Scientist: What is the target, and where does the antibody sit on it?

Colleague: It is LuxU, a phosphorelay protein from Vibrionales. The site is a helical surface, with a hydrophobic patch and several serines among charged side chains.

Scientist: The target sequence is: MEIINQKQVDRLAAEIGKENVPVLLEIFLNELAGYESTLLSLEGQEQHAYLTEVSHALKSSAASFGADALCNYSILLDKNAKLGEQLSAPSCKKEMLDLLKKTHAIYQNLFSQ

The starting antibody Fv is: VH: QVQLQESGPGLVKPSETLSLTCTVSGFPVSAEHQHWVRQAPGKGLEWLGVIEVIGDTDYNTPFTSRLTISVDTSKNQFSLKLSSVTAADTAVYYCARQRLQMFDHWGQGTLVTVSS VL: EIVLTQSPDFQSVTPKEKVTITCRASQSVRSLLHWYQQKPDQSPKLLIKHATYLASGIPSRFSGSGSGTDFTLTINSLEAEDAATYYCQQMYSRPLTFGQGTKLEIK

Predicted starting complex, target first:
Amino acid sequence: MEIINQKQVDRLAAEIGKENVPVLLEIFLNELAGYESTLLSLEGQEQHAYLTEVSHALKSSAASFGADALCNYSILLDKNAKLGEQLSAPSCKKEMLDLLKKTHAIYQNLFSQ
Amino acid sequence: QVQLQESGPGLVKPSETLSLTCTVSGFPVSAEHQHWVRQAPGKGLEWLGVIEVIGDTDYNTPFTSRLTISVDTSKNQFSLKLSSVTAADTAVYYCARQRLQMFDHWGQGTLVTVSS
Amino acid sequence: EIVLTQSPDFQSVTPKEKVTITCRASQSVRSLLHWYQQKPDQSPKLLIKHATYLASGIPSRFSGSGSGTDFTLTINSLEAEDAATYYCQQMYSRPLTFGQGTKLEIK
Repeated sequence: MEIINQKQVDRLAAEIGKENVPVLLEIFLNELAGYESTLLSLEGQEQHAYLTEVSHALKSSAASFGADALCNYSILLDKNAKLGEQLSAPSCKKEMLDLLKKTHAIYQNLFSQ
Repeated sequence: QVQLQESGPGLVKPSETLSLTCTVSGFPVSAEHQHWVRQAPGKGLEWLGVIEVIGDTDYNTPFTSRLTISVDTSKNQFSLKLSSVTAADTAVYYCARQRLQMFDHWGQGTLVTVSS
Repeated sequence: EIVLTQSPDFQSVTPKEKVTITCRASQSVRSLLHWYQQKPDQSPKLLIKHATYLASGIPSRFSGSGSGTDFTLTINSLEAEDAATYYCQQMYSRPLTFGQGTKLEIK
């Protein structure tokens, strides 16, 4: 699974205009950083509740920006929660944190260059 | 140009099913999350629910037993059905697109009156 | 469920004056708070996105500030066309919720 879908990024830029991309990118990067910082401090049921909300949000935000790996993991978490799985395992937290960091780094580089 | 437009009957009898369609143009209906929001006359805005990019739905708690949101990708439309309506369901119904966790486009709204 | 409480409910205002509307969330919504303008018989129109960013095409007399639980919409020099009802809305946690609205009228 690729971290970014360049075709989707190009479509977003074409729809909203190139001059509007930096504002939306800043919003997206701040969203990712906020999820990462909060998730680091959570365990157990608080982690489950937060990952449920984050997975809902990222299915939309990540799709809009073409962040495919992050989007697909969010879909998987949401599916597993609907099947009754608790998202409280340390492995769920670790995988989400890894994807958040990687996605942020890639999009940060796009913004700086 | 992104556009959303609601359509459906403006009058529904109590106990029957309210059925509305939102026709989407300018983007594929399955590319973003699509929401229904309503506003009773003289009242505030109330979120009803969402159909997500992969077809999953999520409904506001009071509506979980009565509300169905669905999508028809071949017509680029999504729909709302609200069963067992009462006068309390009289409202203007809006469809709205979610992008980056905001409603960036709204339909014009359609008034549905529940009356005998 | 996150409750958003707006203040004031209603305000009658003279053109060119500064108007401030507040929105308080019952728990933190970070910056996932949006402001909408709704004129009579119209759909809501996105005004301020993510607490502080002007939506496309919105005049610079509008601004938003705040994060967490306390948010402010400011109209620096009120125009007659700004008579409307204003809603805050959070997208942090489902169910998605709106403030009760603030109606501005022109004196």

Numbering is sequential along each chain. What are the comparisons based on?

Colleague: Every structure and binding effect here is a computed prediction rather than a measurement.

Scientist: In the first trial, do heavy Q98E and heavy Q101R compromise recognition of the target?

Colleague: No, predicted recognition improves, and this becomes the working design. Heavy Q98 only grazes target S60, whereas the glutamate hydrogen-bonds to it. Heavy R101 keeps the glutamine's hydrogen bond to target Y35 and its contact with A57, but loses the bond to S61. Either edit could account for the gain.

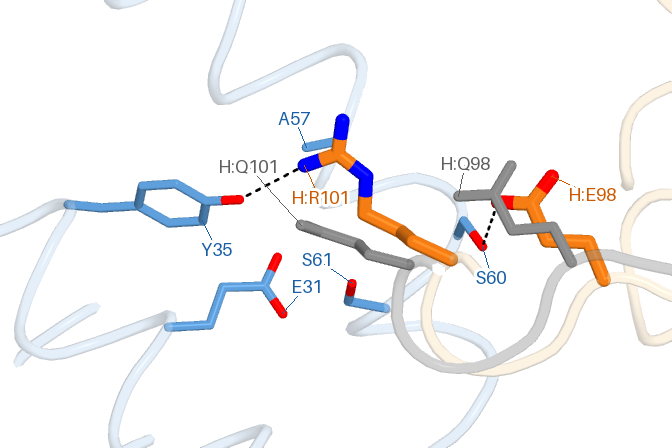
Heavy Q98E and Q101R near target E31, Y35, A57, S60 and S61, with old side chains gray, new ones orange and target residues blue. Dashes in these pictures mark polar contacts in a single prediction; the text follows the consensus of the predictions, so the two can differ.

Scientist: How does heavy E52W look for binding?

Colleague: Very poor; predicted binding deteriorates sharply. Heavy E52 forms a salt bridge with target K59, and the variant cannot be placed reliably. Losing the charge, adding a bulky ring, or both may be responsible.

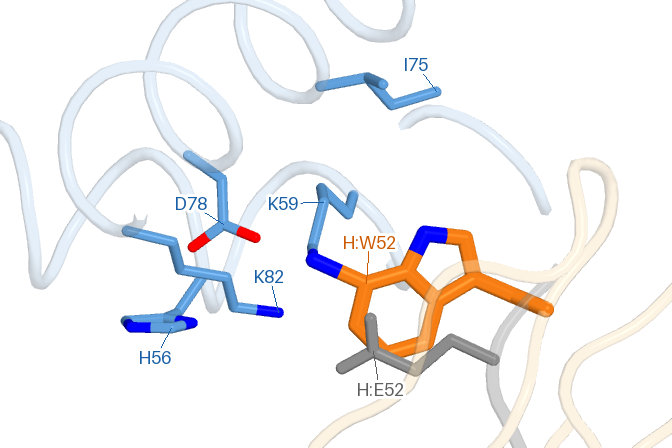
Heavy E52W with target H56, K59, I75, D78 and K82.

Scientist: Is the light K49F variant expected to keep, gain or lose binding?

Colleague: Likely to keep it, and the lysine stays. At this framework position, phenylalanine extends the contact from target I27 to V23 and L24, while light Y53 stops resting against target E26. The wider hydrophobic contact brings no net benefit.

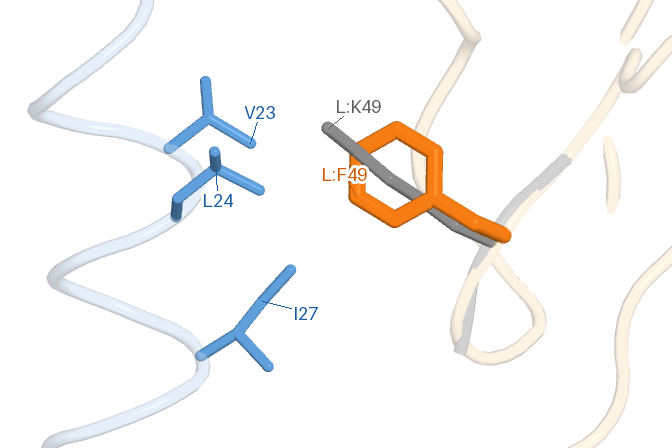
Light K49F with target V23, L24 and I27.

Scientist: Is light R30H an upgrade over the working design?

Colleague: No, it is a predicted downgrade. In the working design, light R30 in CDR-L1 forms a salt bridge with target E53. The variant's pose is uncertain, but histidine, shorter and mostly neutral, probably cannot replace that pairing.

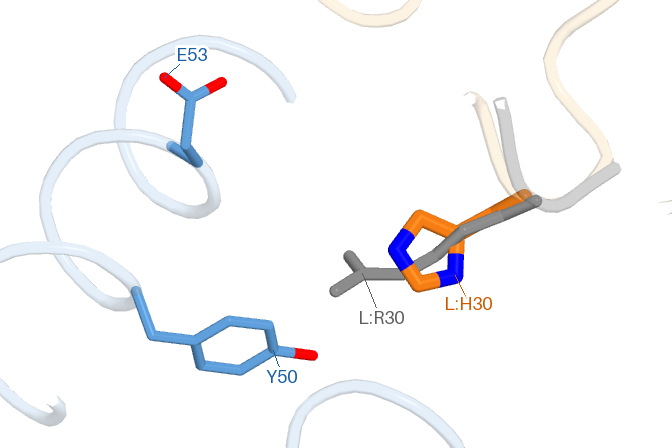
Light R30H with target Y50 and E53.

Scientist: Rank light R30Y against the working design: which binds more strongly?

Colleague: The working design, by a wide predicted margin. Tyrosine also removes the charge facing target E53. With no dependable pose, it is unclear why it fares worse than histidine.

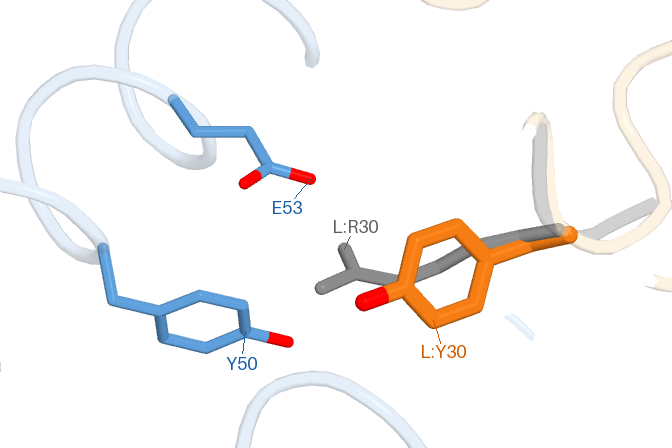
Light R30Y laid onto the earlier design's pose, with target Y50 and E53.

Scientist: Does combining light R30Y with light R94Y compromise recognition?

Colleague: Yes, predicted recognition is severely compromised. Light R94 in CDR-L3 lies against target H56 and hydrogen-bonds to it; where the tyrosines would sit is unresolved. Light R30Y alone is already very damaging, so this says little about light R94Y.

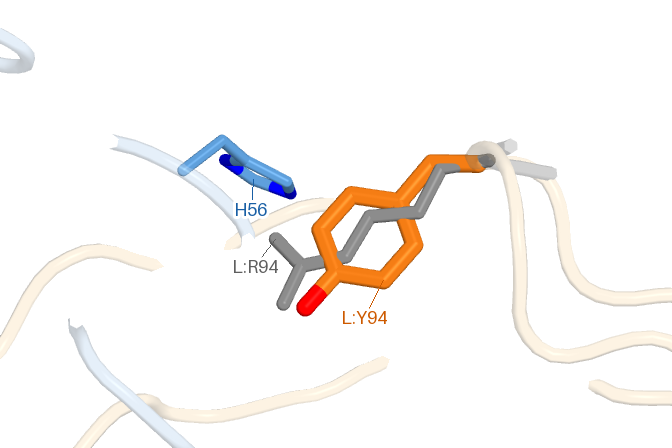
Light R94Y laid onto the earlier design's pose, with target H56.

Scientist: How does heavy R97Y with light R30T look?

Colleague: Very poor; modelled binding falls steeply. Two salt bridges are removed, from heavy R97 in CDR-H3 to target E15 and from light R30 to target E53, and no trustworthy pose emerges. The cost cannot be divided between the edits.

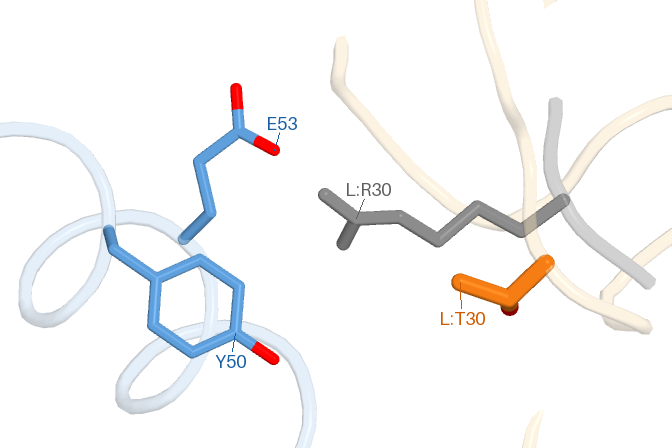
Light R30T with target Y50 and E53.

Scientist: Should I expect light Y53V to keep, gain or lose binding?

Colleague: It is likely to lose a great deal. Light Y53 in CDR-L2 lies across target V23, E26 and I27, and hydrogen-bonds to E26 and N30. The variant's placement is uncertain, but valine has no hydroxyl and is presumably too small to cover that stretch of helix.

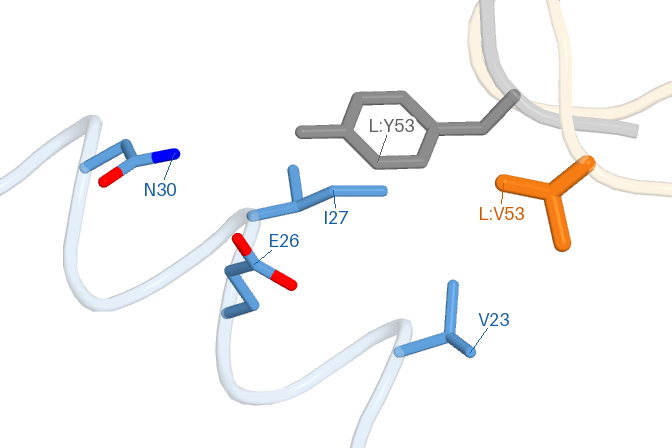
Light Y53V with target V23, E26, I27 and N30.

Scientist: Is heavy R99L an upgrade?

Colleague: Yes, a large predicted upgrade, and it joins the working design. In CDR-H3, leucine keeps the arginine's contacts with target L12 and S64 while giving up a salt bridge to E15. Heavy L100 gains contact with target F28, and light K49 with target L24, although heavy E32 now sits near the like-charged target E15. A compact nonpolar residue may seat the loop better against the hydrophobic patch, outweighing the lost charge pair.

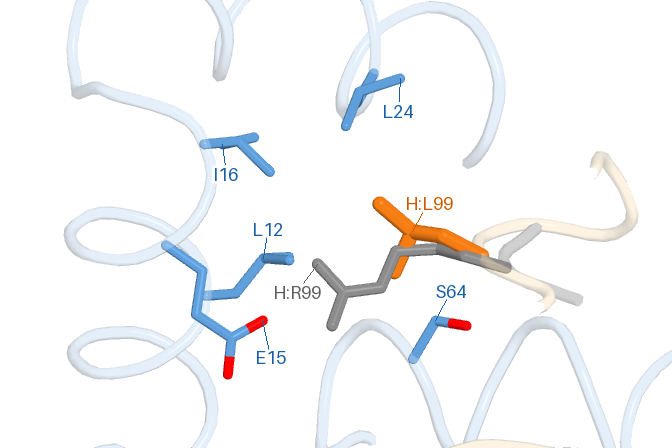
Heavy R99L with target L12, E15, I16, L24 and S64.

Scientist: Which binds more strongly, the working design or a variant with light Y53D and light Y92R?

Colleague: The working design is predicted to be stronger. Aspartate only brushes target I27, giving up the tyrosine's broad packing and its hydrogen bond to target N30. In CDR-L3, light R92 makes a salt bridge to target E53 in place of a hydrogen bond and packing. Given light Y53V, the missing ring at light 53 is the likelier cause.

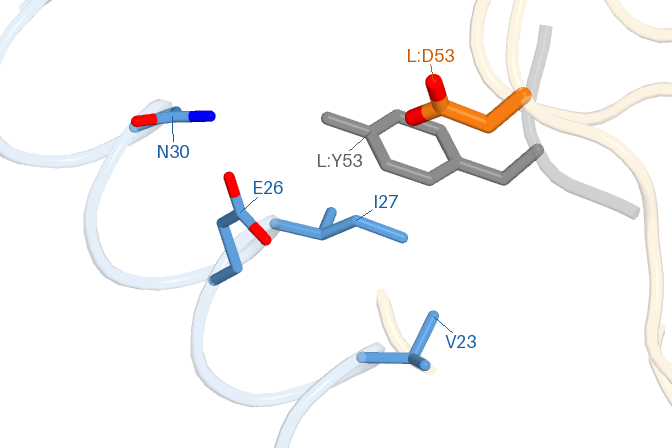
Light Y53D with target V23, E26, I27 and N30.

Scientist: Do heavy E32L and light R94Y compromise recognition?

Colleague: No, computed recognition improves, and both are carried forward. In CDR-H1, heavy L32 trades a hydrogen bond to target S64 for packing against it, and removes a negative charge near target E15. Light Y94 rests on target H56 as the arginine does, and heavy L100 gains contact with target I27. Relief of repulsion is plausible, but this trial isolates neither edit.

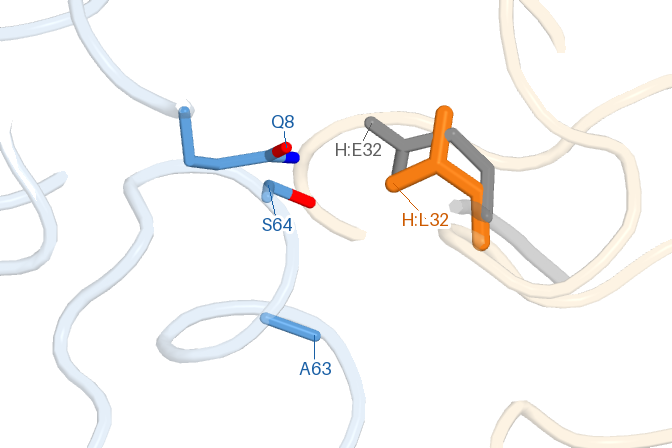
Heavy E32L with target Q8, A63 and S64.

Scientist: How does heavy I54D look for binding?

Colleague: Promising: predicted binding improves, and the working design takes it on. This CDR-H2 aspartate retains the isoleucine's contact with target I75 and adds a salt bridge to K59. Nearby, heavy E52 gains a hydrogen bond to target H56, and heavy D56 a salt bridge to target K82. These seem to outweigh having heavy D54 and E52 close to the negative target D78.

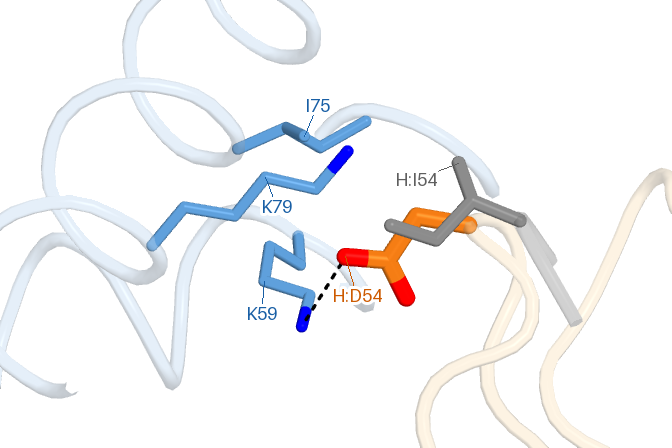
Heavy I54D with target K59, I75 and K79.

Scientist: Would heavy R97K with heavy R101E keep, gain or lose binding?

Colleague: It is likely to lose binding heavily. Heavy K97 preserves the salt bridge to target E15. In the working design, heavy R101 pairs with target E31 besides contacting Y35 and A57; glutamate loses all three and puts like charges together. Heavy D104 also ends up near target E15, and light Y53 loses its hydrogen bond to target E26. The charge reversal is the main suspect, though it is not tested alone.

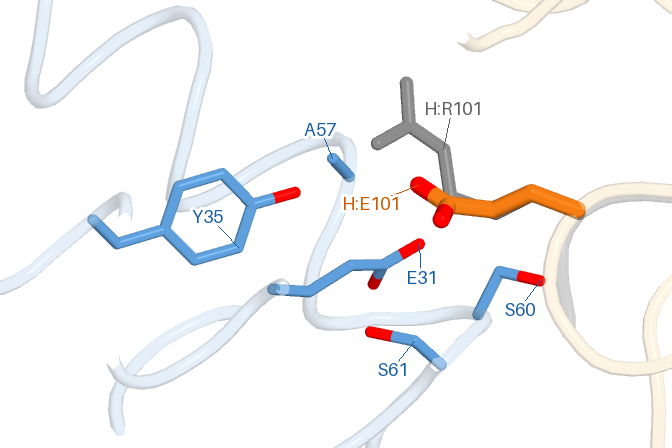
Heavy R101E with target E31, Y35, A57, S60 and S61.

Scientist: Is heavy R101H an upgrade?

Colleague: No, it is predicted to be a sideways move, so arginine stays. Histidine hydrogen-bonds to target E31 and sits against A57 and S61, which apparently offsets losing the salt bridge and the bond to target Y35. A full positive charge seems optional here.

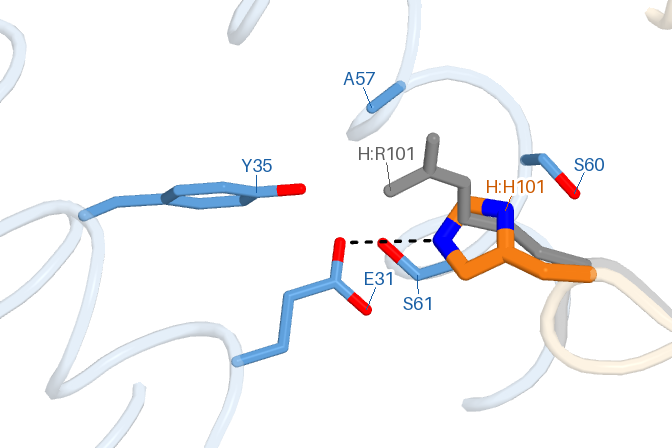
Heavy R101H with target E31, Y35, A57, S60 and S61.

Scientist: Rank heavy H33A plus heavy R101V against the working design.

Colleague: The working design is expected to bind far more strongly. In CDR-H1, alanine loses the histidine's packing against target K59 and S60. Heavy V101 touches target A57 and makes a backbone hydrogen bond to S60, but no longer engages E31 or Y35. Other contacts shift too: heavy D58 gains a salt bridge to target K82, while light R30 loses its own to target E53. Either edit could drive the loss.

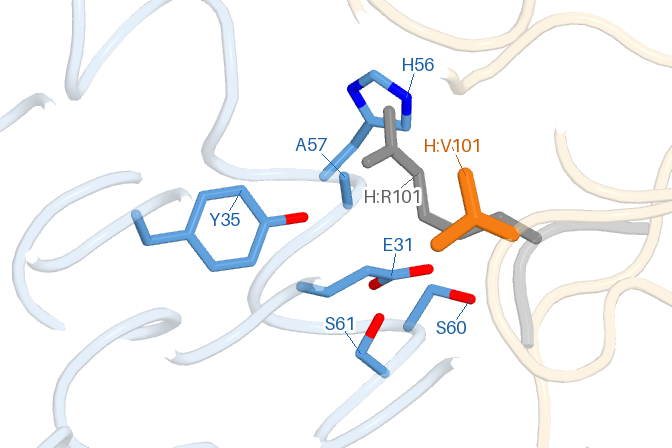
Heavy R101V with target E31, Y35, H56, A57, S60 and S61.

Scientist: Does light Y92L compromise recognition?

Colleague: No, predicted recognition is essentially unaffected, and the tyrosine stays. Light Y92 lies against target E53 and hydrogen-bonds to it, whereas leucine hardly reaches it, so that contact appears dispensable.

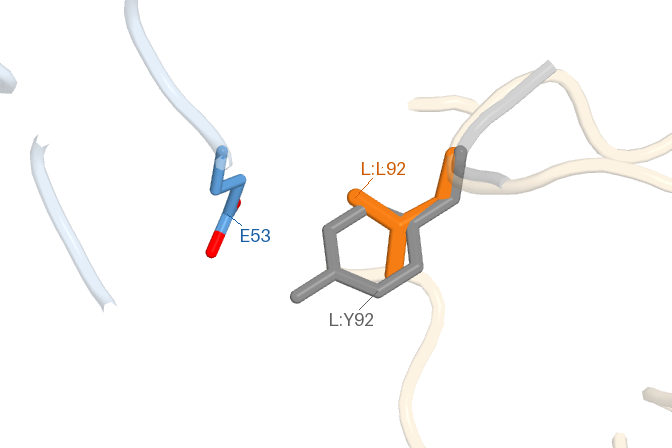
Light Y92L with target E53.

Scientist: How does heavy P28S look?

Colleague: Unremarkable, with modelled binding about the same, so it is not adopted. Heavy P28 in CDR-H1 touches target R11, while serine makes no lasting contact, suggesting that this packing contributes little.

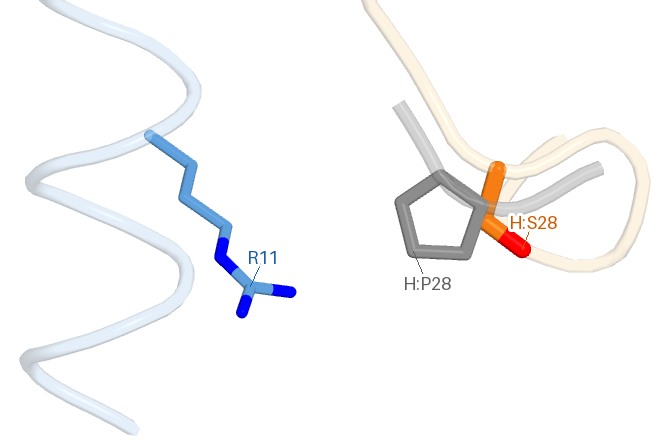
Heavy P28S with target R11.

Scientist: Which design comes out best overall?

Colleague: The one carrying heavy E32L, I54D, Q98E, R99L and Q101R with light R94Y, which is predicted to bind far better than the start. Its sequence is: VH: QVQLQESGPGLVKPSETLSLTCTVSGFPVSALHQHWVRQAPGKGLEWLGVIEVDGDTDYNTPFTSRLTISVDTSKNQFSLKLSSVTAADTAVYYCARELLRMFDHWGQGTLVTVSS VL: EIVLTQSPDFQSVTPKEKVTITCRASQSVRSLLHWYQQKPDQSPKLLIKHATYLASGIPSRFSGSGSGTDFTLTINSLEAEDAATYYCQQMYSYPLTFGQGTKLEIK

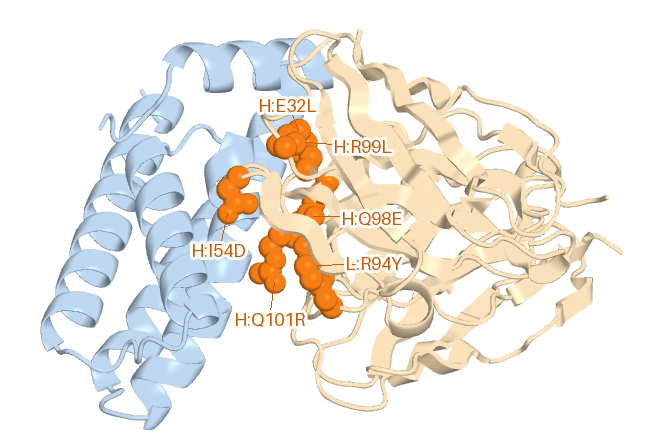
The whole final complex, with the target pale blue, the binder pale orange and side chains that differ from the start as orange spheres.

Scientist: So what does this target want from a binder?

Colleague: The predictions favor a nonpolar center, with heavy L99 against target L12, heavy L100 among target L24, I27, F28 and F65, and the light Y53 ring across target V23, E26 and I27. Around it they favor complementary charges: heavy E52, D54 and D56 facing target K59 and K82, heavy R97 facing target E15, and light R30 facing target E53. Heavy 101 does well with arginine or histidine, both able to donate a hydrogen bond to target E31. Heavy L32, heavy E98 and light Y94 have support only as parts of paired edits, while light 49, light 92 and heavy 28 tolerate the substitutions tried.

The predictions argue against tryptophan at heavy 52, replacing light R30 or shrinking light Y53. From paired edits, they also caution against glutamate or valine at heavy 101 and alanine at heavy 33. Each salt bridge needs judging in its setting: at heavy 99, beside the hydrophobic patch, they favor leucine even at the cost of one.